The binder covers a largely hydrophobic patch on ArsD, the arsenical resistance operon trans-acting repressor from Spirochaetaceae. Phenylalanines and prolines from helices and adjoining loops make up much of this surface, with a glutamine and a lysine nearby. Every structure and binding effect described here comes from computation, and none from measurement.

The target sequence is: MNAEQVVRIFVPPTGECAGDNTWEKAARGIEERLRRRTGIKVRFETIYLFSPEFFAHPEVAQLIQSGQKPPIIMVNNRIIQAGGKLRERTIREALEG

The starting design, a 63-residue minibinder, is: HIPFKDLNIIEKDEVTMALAEGLLTFVRKQIKEGSGEEAATYKEWEKILEERYAITLEEYLAQ

Folding the sequences together gives this model.
Amino acid sequence: MNAEQVVRIFVPPTGECAGDNTWEKAARGIEERLRRRTGIKVRFETIYLFSPEFFAHPEVAQLIQSGQKPPIIMVNNRIIQAGGKLRERTIREALEG
Amino acid sequence: HIPFKDLNIIEKDEVTMALAEGLLTFVRKQIKEGSGEEAATYKEWEKILEERYAITLEEYLAQ
Repeated sequence: MNAEQVVRIFVPPTGECAGDNTWEKAARGIEERLRRRTGIKVRFETIYLFSPEFFAHPEVAQLIQSGQKPPIIMVNNRIIQAGGKLRERTIREALEG
Repeated sequence: HIPFKDLNIIEKDEVTMALAEGLLTFVRKQIKEGSGEEAATYKEWEKILEERYAITLEEYLAQ
């Protein structure tokens, strides 16, 4: 059977509790629409820069050190975007493609 | 729910420490070389990295 795909979105750190970030809210909206419209088996993870979860992804840390800016979007361990806006079409095409 | 300022959890594995050192070095370079608004962003990142990892980095580098 098709395995669940994972979209990881790396966002700027905040001084507030996790989960209040506007990037996280936008990502949850995209996740809901993708599941509803396409039926793709996917889950989204929002990962704050410099969190313990962030350090499990050295390739992302290397991108930040190269001067790339958040958000960084990863689909199934493949980085598809650095910087810019969260766009449903970009994520959907990476999941399909 | 854990605010970033309360994350004093120190990751001791070598890969995490090497990445944290590299990130801290990078942001300090950007603060020295960067312009106003970019430098302010990197100063915030430096503060977070120092608050979470500076003591462990000192121990790691002393080995």

Two binder helices face the patch, the first lying against target Phe55 and Gln65, the second against target Pro13 and Phe50. Each candidate is made from the parent, the best design up to that point, and all substitutions are in the binder.

What happens on changing Lys29 to Arg? This first-helix lysine has no lasting contact with the target. The candidate is expected to bind about as well as the parent, which is kept. The arginine also stays clear of the target and preserves the charge, which may be why little changes, although binder Ile10 picks up target Pro52.

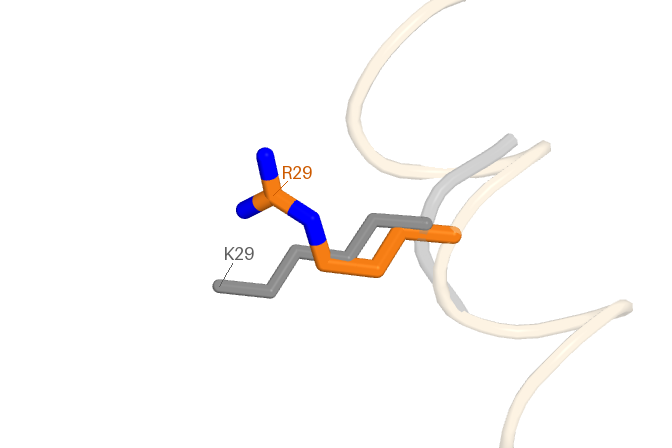
Lys29 to Arg, with the old side chain gray and the new one orange; target residues, blue in close-ups, are too distant to be drawn here. In every panel, a dashed line is a polar contact in that particular model; the text counts only contacts that most of the models share.

How does Leu49 to Val fare? The binder's leucine, on the second helix, rests against target Phe50. By the model, the candidate is less likely to bind, and it is dropped. Valine still reaches Phe50, but it is shorter and less suited to a helix, so it probably supports the ring less well.

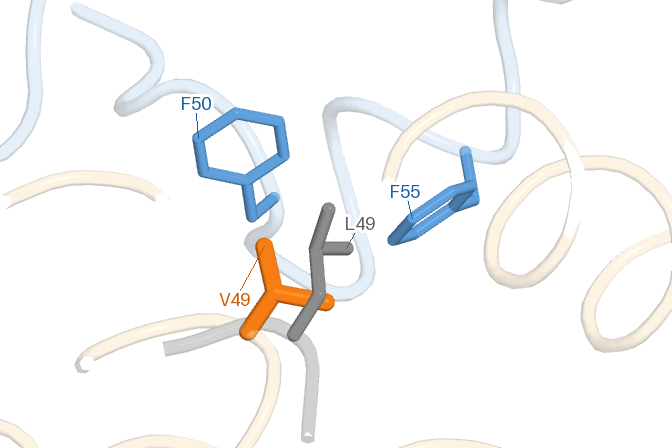
Binder Leu49 to Val, beside target Phe50 and Phe55.

What about Trp45 to Phe? The tryptophan extends from the second helix to target Pro13, Leu49, Phe50, Ile64 and Pro70. This candidate is expected to be a far weaker binder, so the parent stays. It cannot be placed reliably on the target, which suggests that a single ring is too small for the hydrophobic area the indole spans.

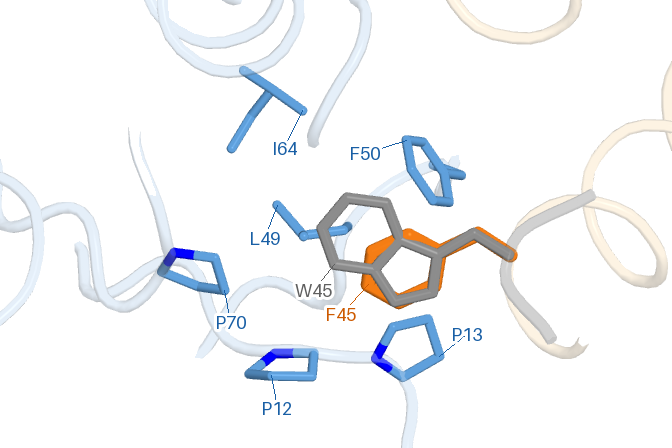
Trp45 to Phe, among target Pro13, Leu49, Phe50, Ile64 and Pro70.

What comes of combining Glu21 to Arg, Gly34 to Ser and Glu38 to Asp? Glu21 in the first helix and Gly34 in a loop make no regular target contact, while Glu38 in the second helix forms a salt bridge with target Lys69. The candidate is more likely to bind, by the model, and becomes the parent. Asp38 keeps the bridge, Arg21 and Ser34 remain off the interface, and binder Leu19 loses target Ala61. These contacts do not explain the gain, and no single substitution can be credited.

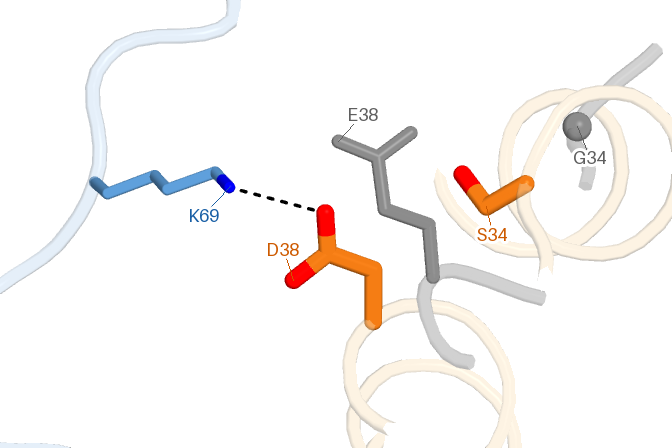
Glu38 to Asp and Gly34 to Ser, with target Lys69.

What does Ala20 to Ile do? The alanine's methyl group, on the first helix, touches target Phe55. The result is expected to be a stronger binder and is carried forward. Isoleucine meets the same ring, binder Ile10 now joins it there, and binder Leu19 regains target Ala61. The larger hydrophobic side chain probably buries Phe55 more fully.

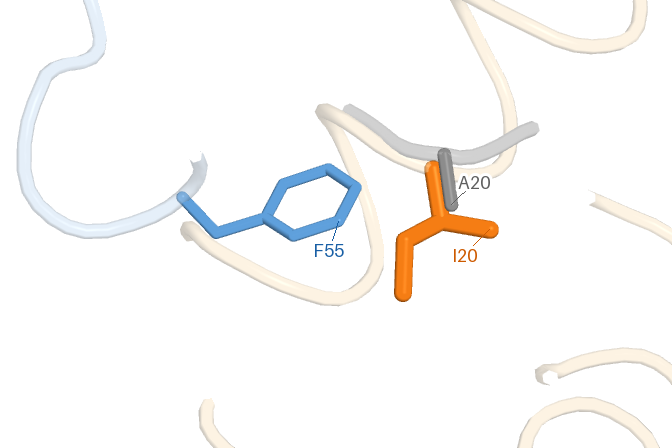
Ala20 to Ile, next to target Phe55.

How do Ile10 to Gln, Phe26 to Thr and Trp45 to Ile work together? On the first helix, Ile10 touches target Pro52 and Phe55, and Phe26 touches target Ile64, Gln65 and Gly67; Trp45 occupies its site by target Pro13 and Phe50. The model makes this candidate far less likely to bind, and it is discarded. Gln10 leaves the interface, Thr26 only grazes Gln65, and Ile45 retains just Phe50. The binder shifts, gaining contacts through its Phe4 and Arg52 but losing others, including the bridge to target Lys69. Removing the large aromatic side chains is a plausible cause, though the effects cannot be separated.

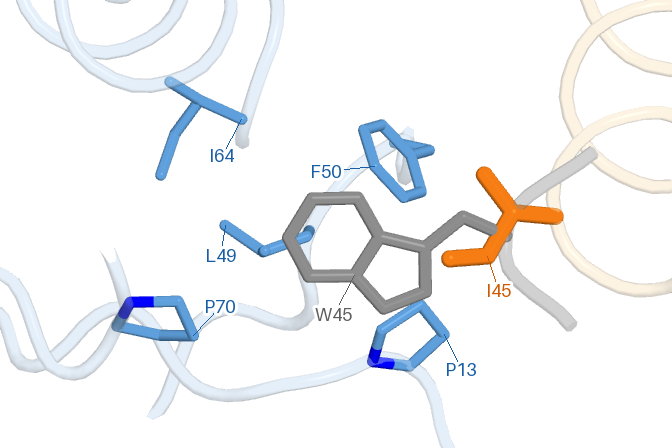
Trp45 to Ile, with target Pro13, Leu49, Phe50, Ile64 and Pro70.

And Thr16 to Asp with Leu19 to Phe and Phe26 to Leu? Along the first helix, Thr16 meets target Phe55, Leu19 meets target Phe55, Pro58 and Ala61, and Phe26 lies by target Ile64, Gln65 and Gly67. A much weaker binder is expected, and the parent stands. No dependable binding arrangement emerges. A charge beside Phe55, crowding at position 19 or the loss of the ring at 26 could each contribute.

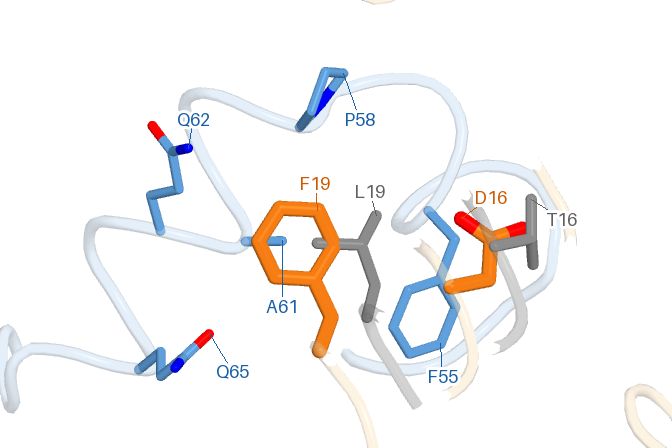
Leu19 to Phe and Thr16 to Asp, near target Phe55, Pro58 and Ala61.

What follows from Ile10 to Lys alone? The isoleucine lies against target Pro52 and Phe55. This candidate is expected to be a stronger binder and takes over as parent. The lysine makes no persistent contact, but the binder settles differently: its loop residue Phe4 reaches target Phe55 and Ala56, and its Ile48 meets target Phe50. Meanwhile binder Phe26 leaves target Ile64, the bridge to target Lys69 opens, and binder Tyr53 loses its hydrogen bond to the Phe50 backbone. The benefit may come from this altered seating.

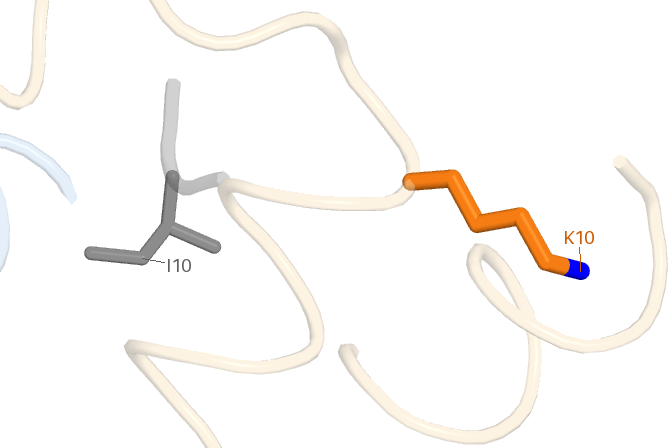
Ile10 to Lys, with the old binder laid onto the new pose and no target residue near enough to draw.

What is the effect of Leu23 to Pro? From the first helix, the leucine contacts target Phe50, Phe54, Phe55, Ile64 and Gln65. Binding is less likely, by the model, so leucine stays. Proline keeps only Gln65, and binder Leu19 loses target Ala61. Proline probably both uncovers the aromatic cluster and disturbs the helix, since it lacks a backbone amide hydrogen.

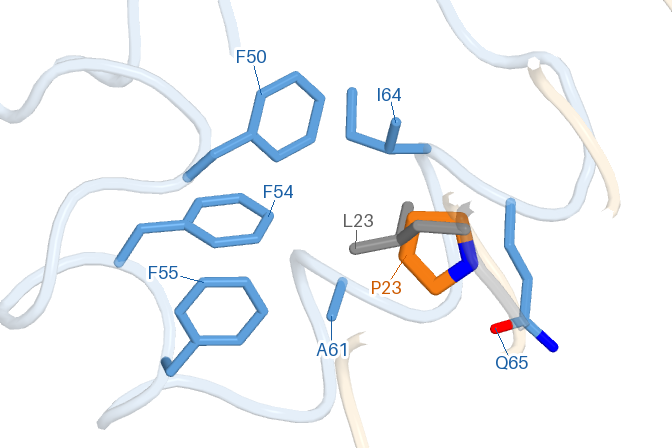
Leu23 to Pro, facing target Phe50, Phe54, Phe55, Ile64 and Gln65.

How does a candidate with Ile9 to Leu, Asp13 to Leu and Ile20 to Ala compare? Of these first-helix residues, only Ile20 consistently touches the target, at Phe55. The candidate is expected to be a weaker binder and is set aside. Neither leucine engages the target, and Ala20 still meets Phe55. Binder Arg52 loses target Pro52 and Phe55, while binder Tyr53 gains Phe55 and a hydrogen bond to the target's Phe50 backbone. Undoing the earlier gain at position 20 is the likeliest cause, though it is not isolated here.

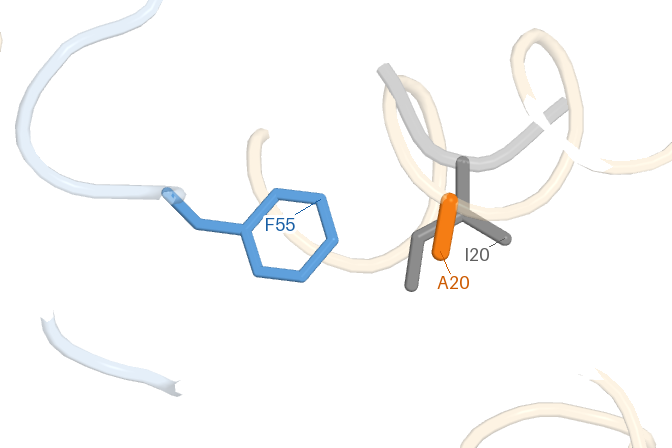
Ile20 to Ala, beside target Phe55.

What if Phe4 to Ile, Leu23 to Trp and Leu49 to Trp come together? Phe4 touches target Phe55 and Ala56, Leu23 sits in the phenylalanine cluster, and binder Leu49 rests on target Phe50. By the model, this candidate is far less likely to bind, and none of its substitutions is kept. Its position on the target is uncertain. The tryptophans may overfill spaces that suit leucine, but the loss of Phe4 could also matter.

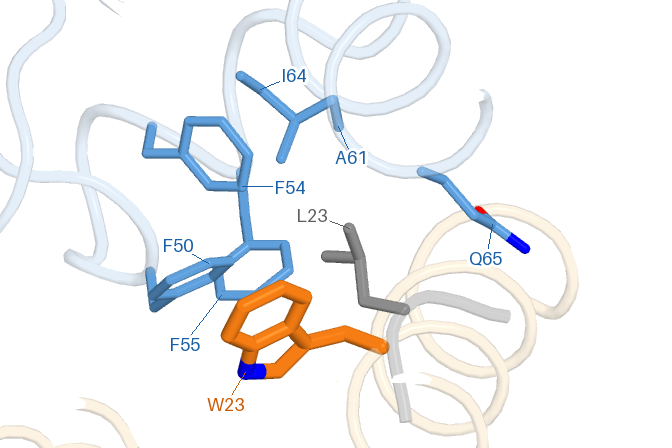
Leu23 to Trp, with target Phe50, Phe54, Phe55, Ile64 and Gln65.

Where does Arg52 to Leu lead? This second-helix arginine lies along target Pro52 and Phe55 and hydrogen-bonds to the backbone of target Phe50. The expected result is a weaker binder, leaving the parent in place. Leucine touches Phe50 and Phe55 but gives up Pro52 and the hydrogen bond. The site seems to suit a long side chain with a hydrogen-bond donor at its tip.

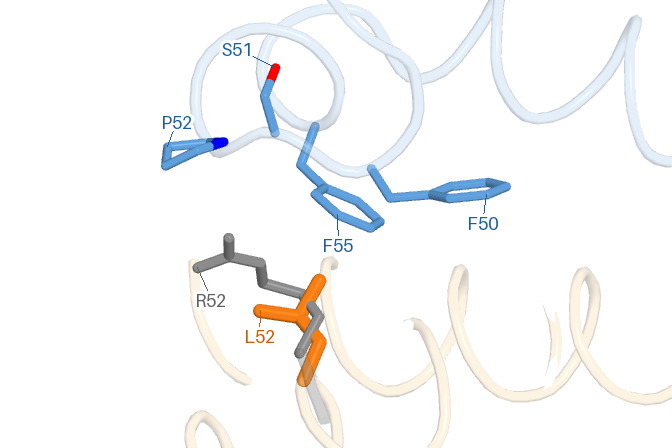
Arg52 to Leu, near target Phe50, Ser51, Pro52 and Phe55.

How does the interface take Leu19 to Arg? The leucine covers target Phe55, Pro58 and Ala61. The candidate is expected to be a far weaker binder and is not kept. Arginine retains Phe55 and Ala61 and hydrogen-bonds to target Gln65, but loses Pro58. Binder Phe4 and Ile48 also lose contacts, although others appear, including the bridge to target Lys69. The polar gains apparently cannot offset placing a charge on a nonpolar surface.

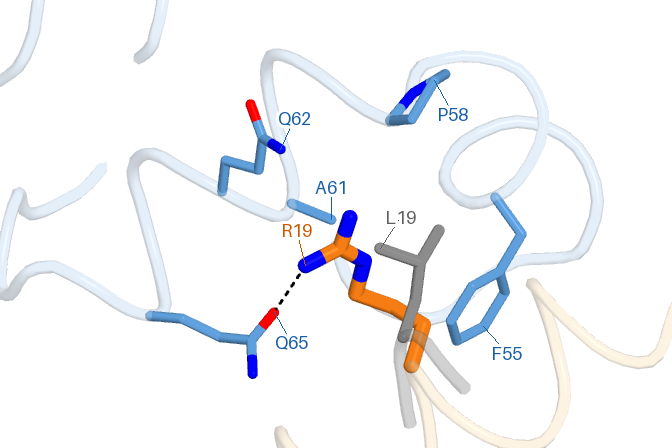
Leu19 to Arg, with target Phe55, Pro58, Ala61 and Gln65.

What does the charge reversal Glu44 to Lys bring? The glutamate, on the second helix, just brushes target Thr14 and Gly15. The candidate is about as likely to bind as the parent, by the model, and the parent is retained. Lysine skims target Gly15 and Glu16, probably too loosely for its charge to count.

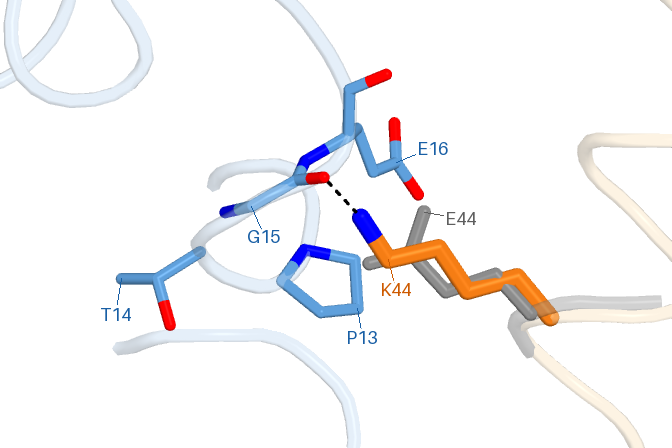
Glu44 to Lys, by target Pro13, Thr14, Gly15 and Glu16.

And Ile48 to Lys? One helical turn further on, the isoleucine touches target Pro13 and Phe50. Expected binding strength is much the same, so the parent stays. Lysine keeps Pro13 and lets go of Phe50. Its hydrocarbon stem may supply enough packing while its charged end stays in water.

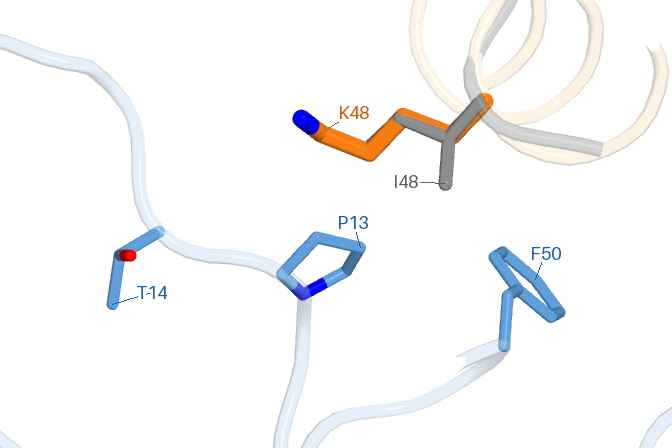
Ile48 to Lys, beside target Pro13, Thr14 and Phe50.

What results from Phe26 to Leu, Leu49 to Lys and Arg52 to Met? Phe26 lies against target Gln65 and Gly67, binder Leu49 against target Phe50, and Arg52 bonds to the Phe50 backbone while touching target Pro52 and Phe55. The model finds the candidate much less likely to bind, and it is dropped. No trustworthy placement is obtained. Other replacements at 49 and at 52 are each unfavorable alone, so disruption around Phe50 is plausible, but position 26 may share the blame.

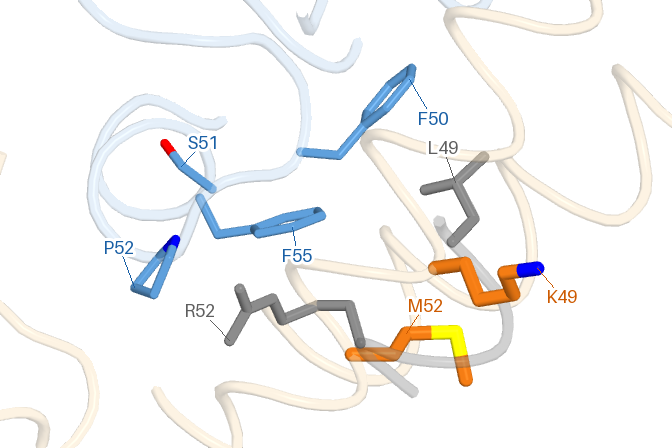
Binder Arg52 to Met and Leu49 to Lys, laid onto the earlier design's pose, with target Phe50, Ser51, Pro52 and Phe55.

How does Trp45 to Tyr turn out? In this parent the tryptophan contacts target Pro13, Leu49, Phe50 and Pro70. The candidate is expected to be a weaker binder, so tryptophan is kept. Tyrosine holds the other contacts but misses Pro70. Binder Phe4, Ile48 and Arg52 lose some packing, while the Asp38 salt bridge and Tyr53 contacts return. As with phenylalanine, the smaller ring probably leaves the site underfilled.

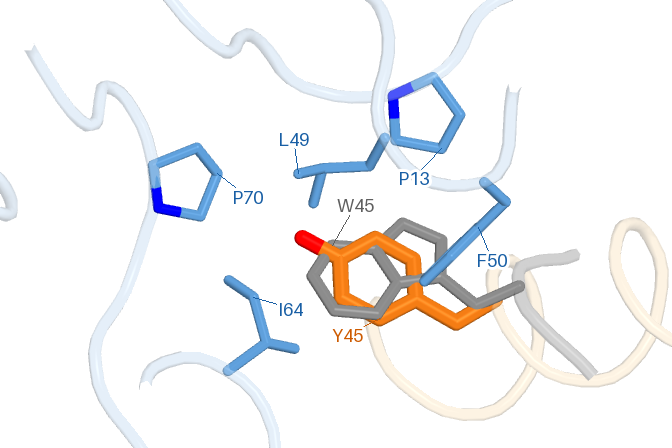
Trp45 to Tyr, among target Pro13, Leu49, Phe50, Ile64 and Pro70.

The best design overall carries Ile10 to Lys, Ala20 to Ile, Glu21 to Arg, Gly34 to Ser and Glu38 to Asp. It is expected to be a far stronger binder than the starting design, and its interface is predicted with confidence.

Its sequence is: HIPFKDLNIKEKDEVTMALIRGLLTFVRKQIKESSGEDAATYKEWEKILEERYAITLEEYLAQ

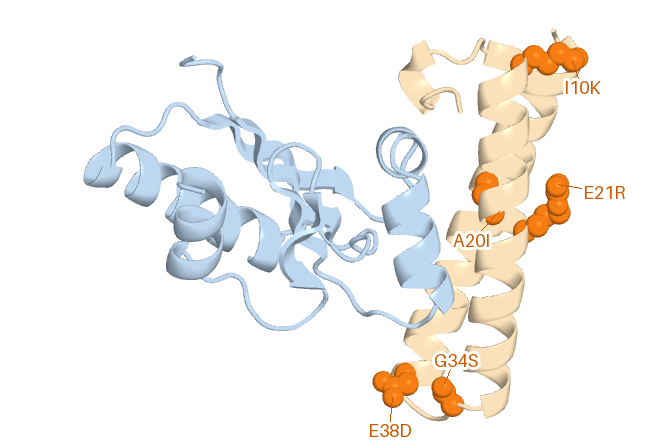
The whole final complex, with the target pale blue, the binder pale orange and side chains that differ from the start as orange spheres.

The predictions favor a binder that gives target Phe50 and Phe55 close hydrophobic cover. On the first helix, that means leucines at 19 and 23 and isoleucine over alanine at 20, flanked by Thr16 and Phe26, with Phe4 joining from a loop; those last three are never varied alone. On the second helix, it means tryptophan at 45, leucine at 49, and arginine at 52 to reach the target's Phe50 backbone. Lysine is preferred to isoleucine at binder position 10 and tolerated at 44 and 48, and the salt bridge to target Lys69 appears dispensable. The predictions argue against a smaller side chain at binder position 45, arginine at 19, proline at 23, valine at 49, and giving up the hydrogen-bond donor at 52.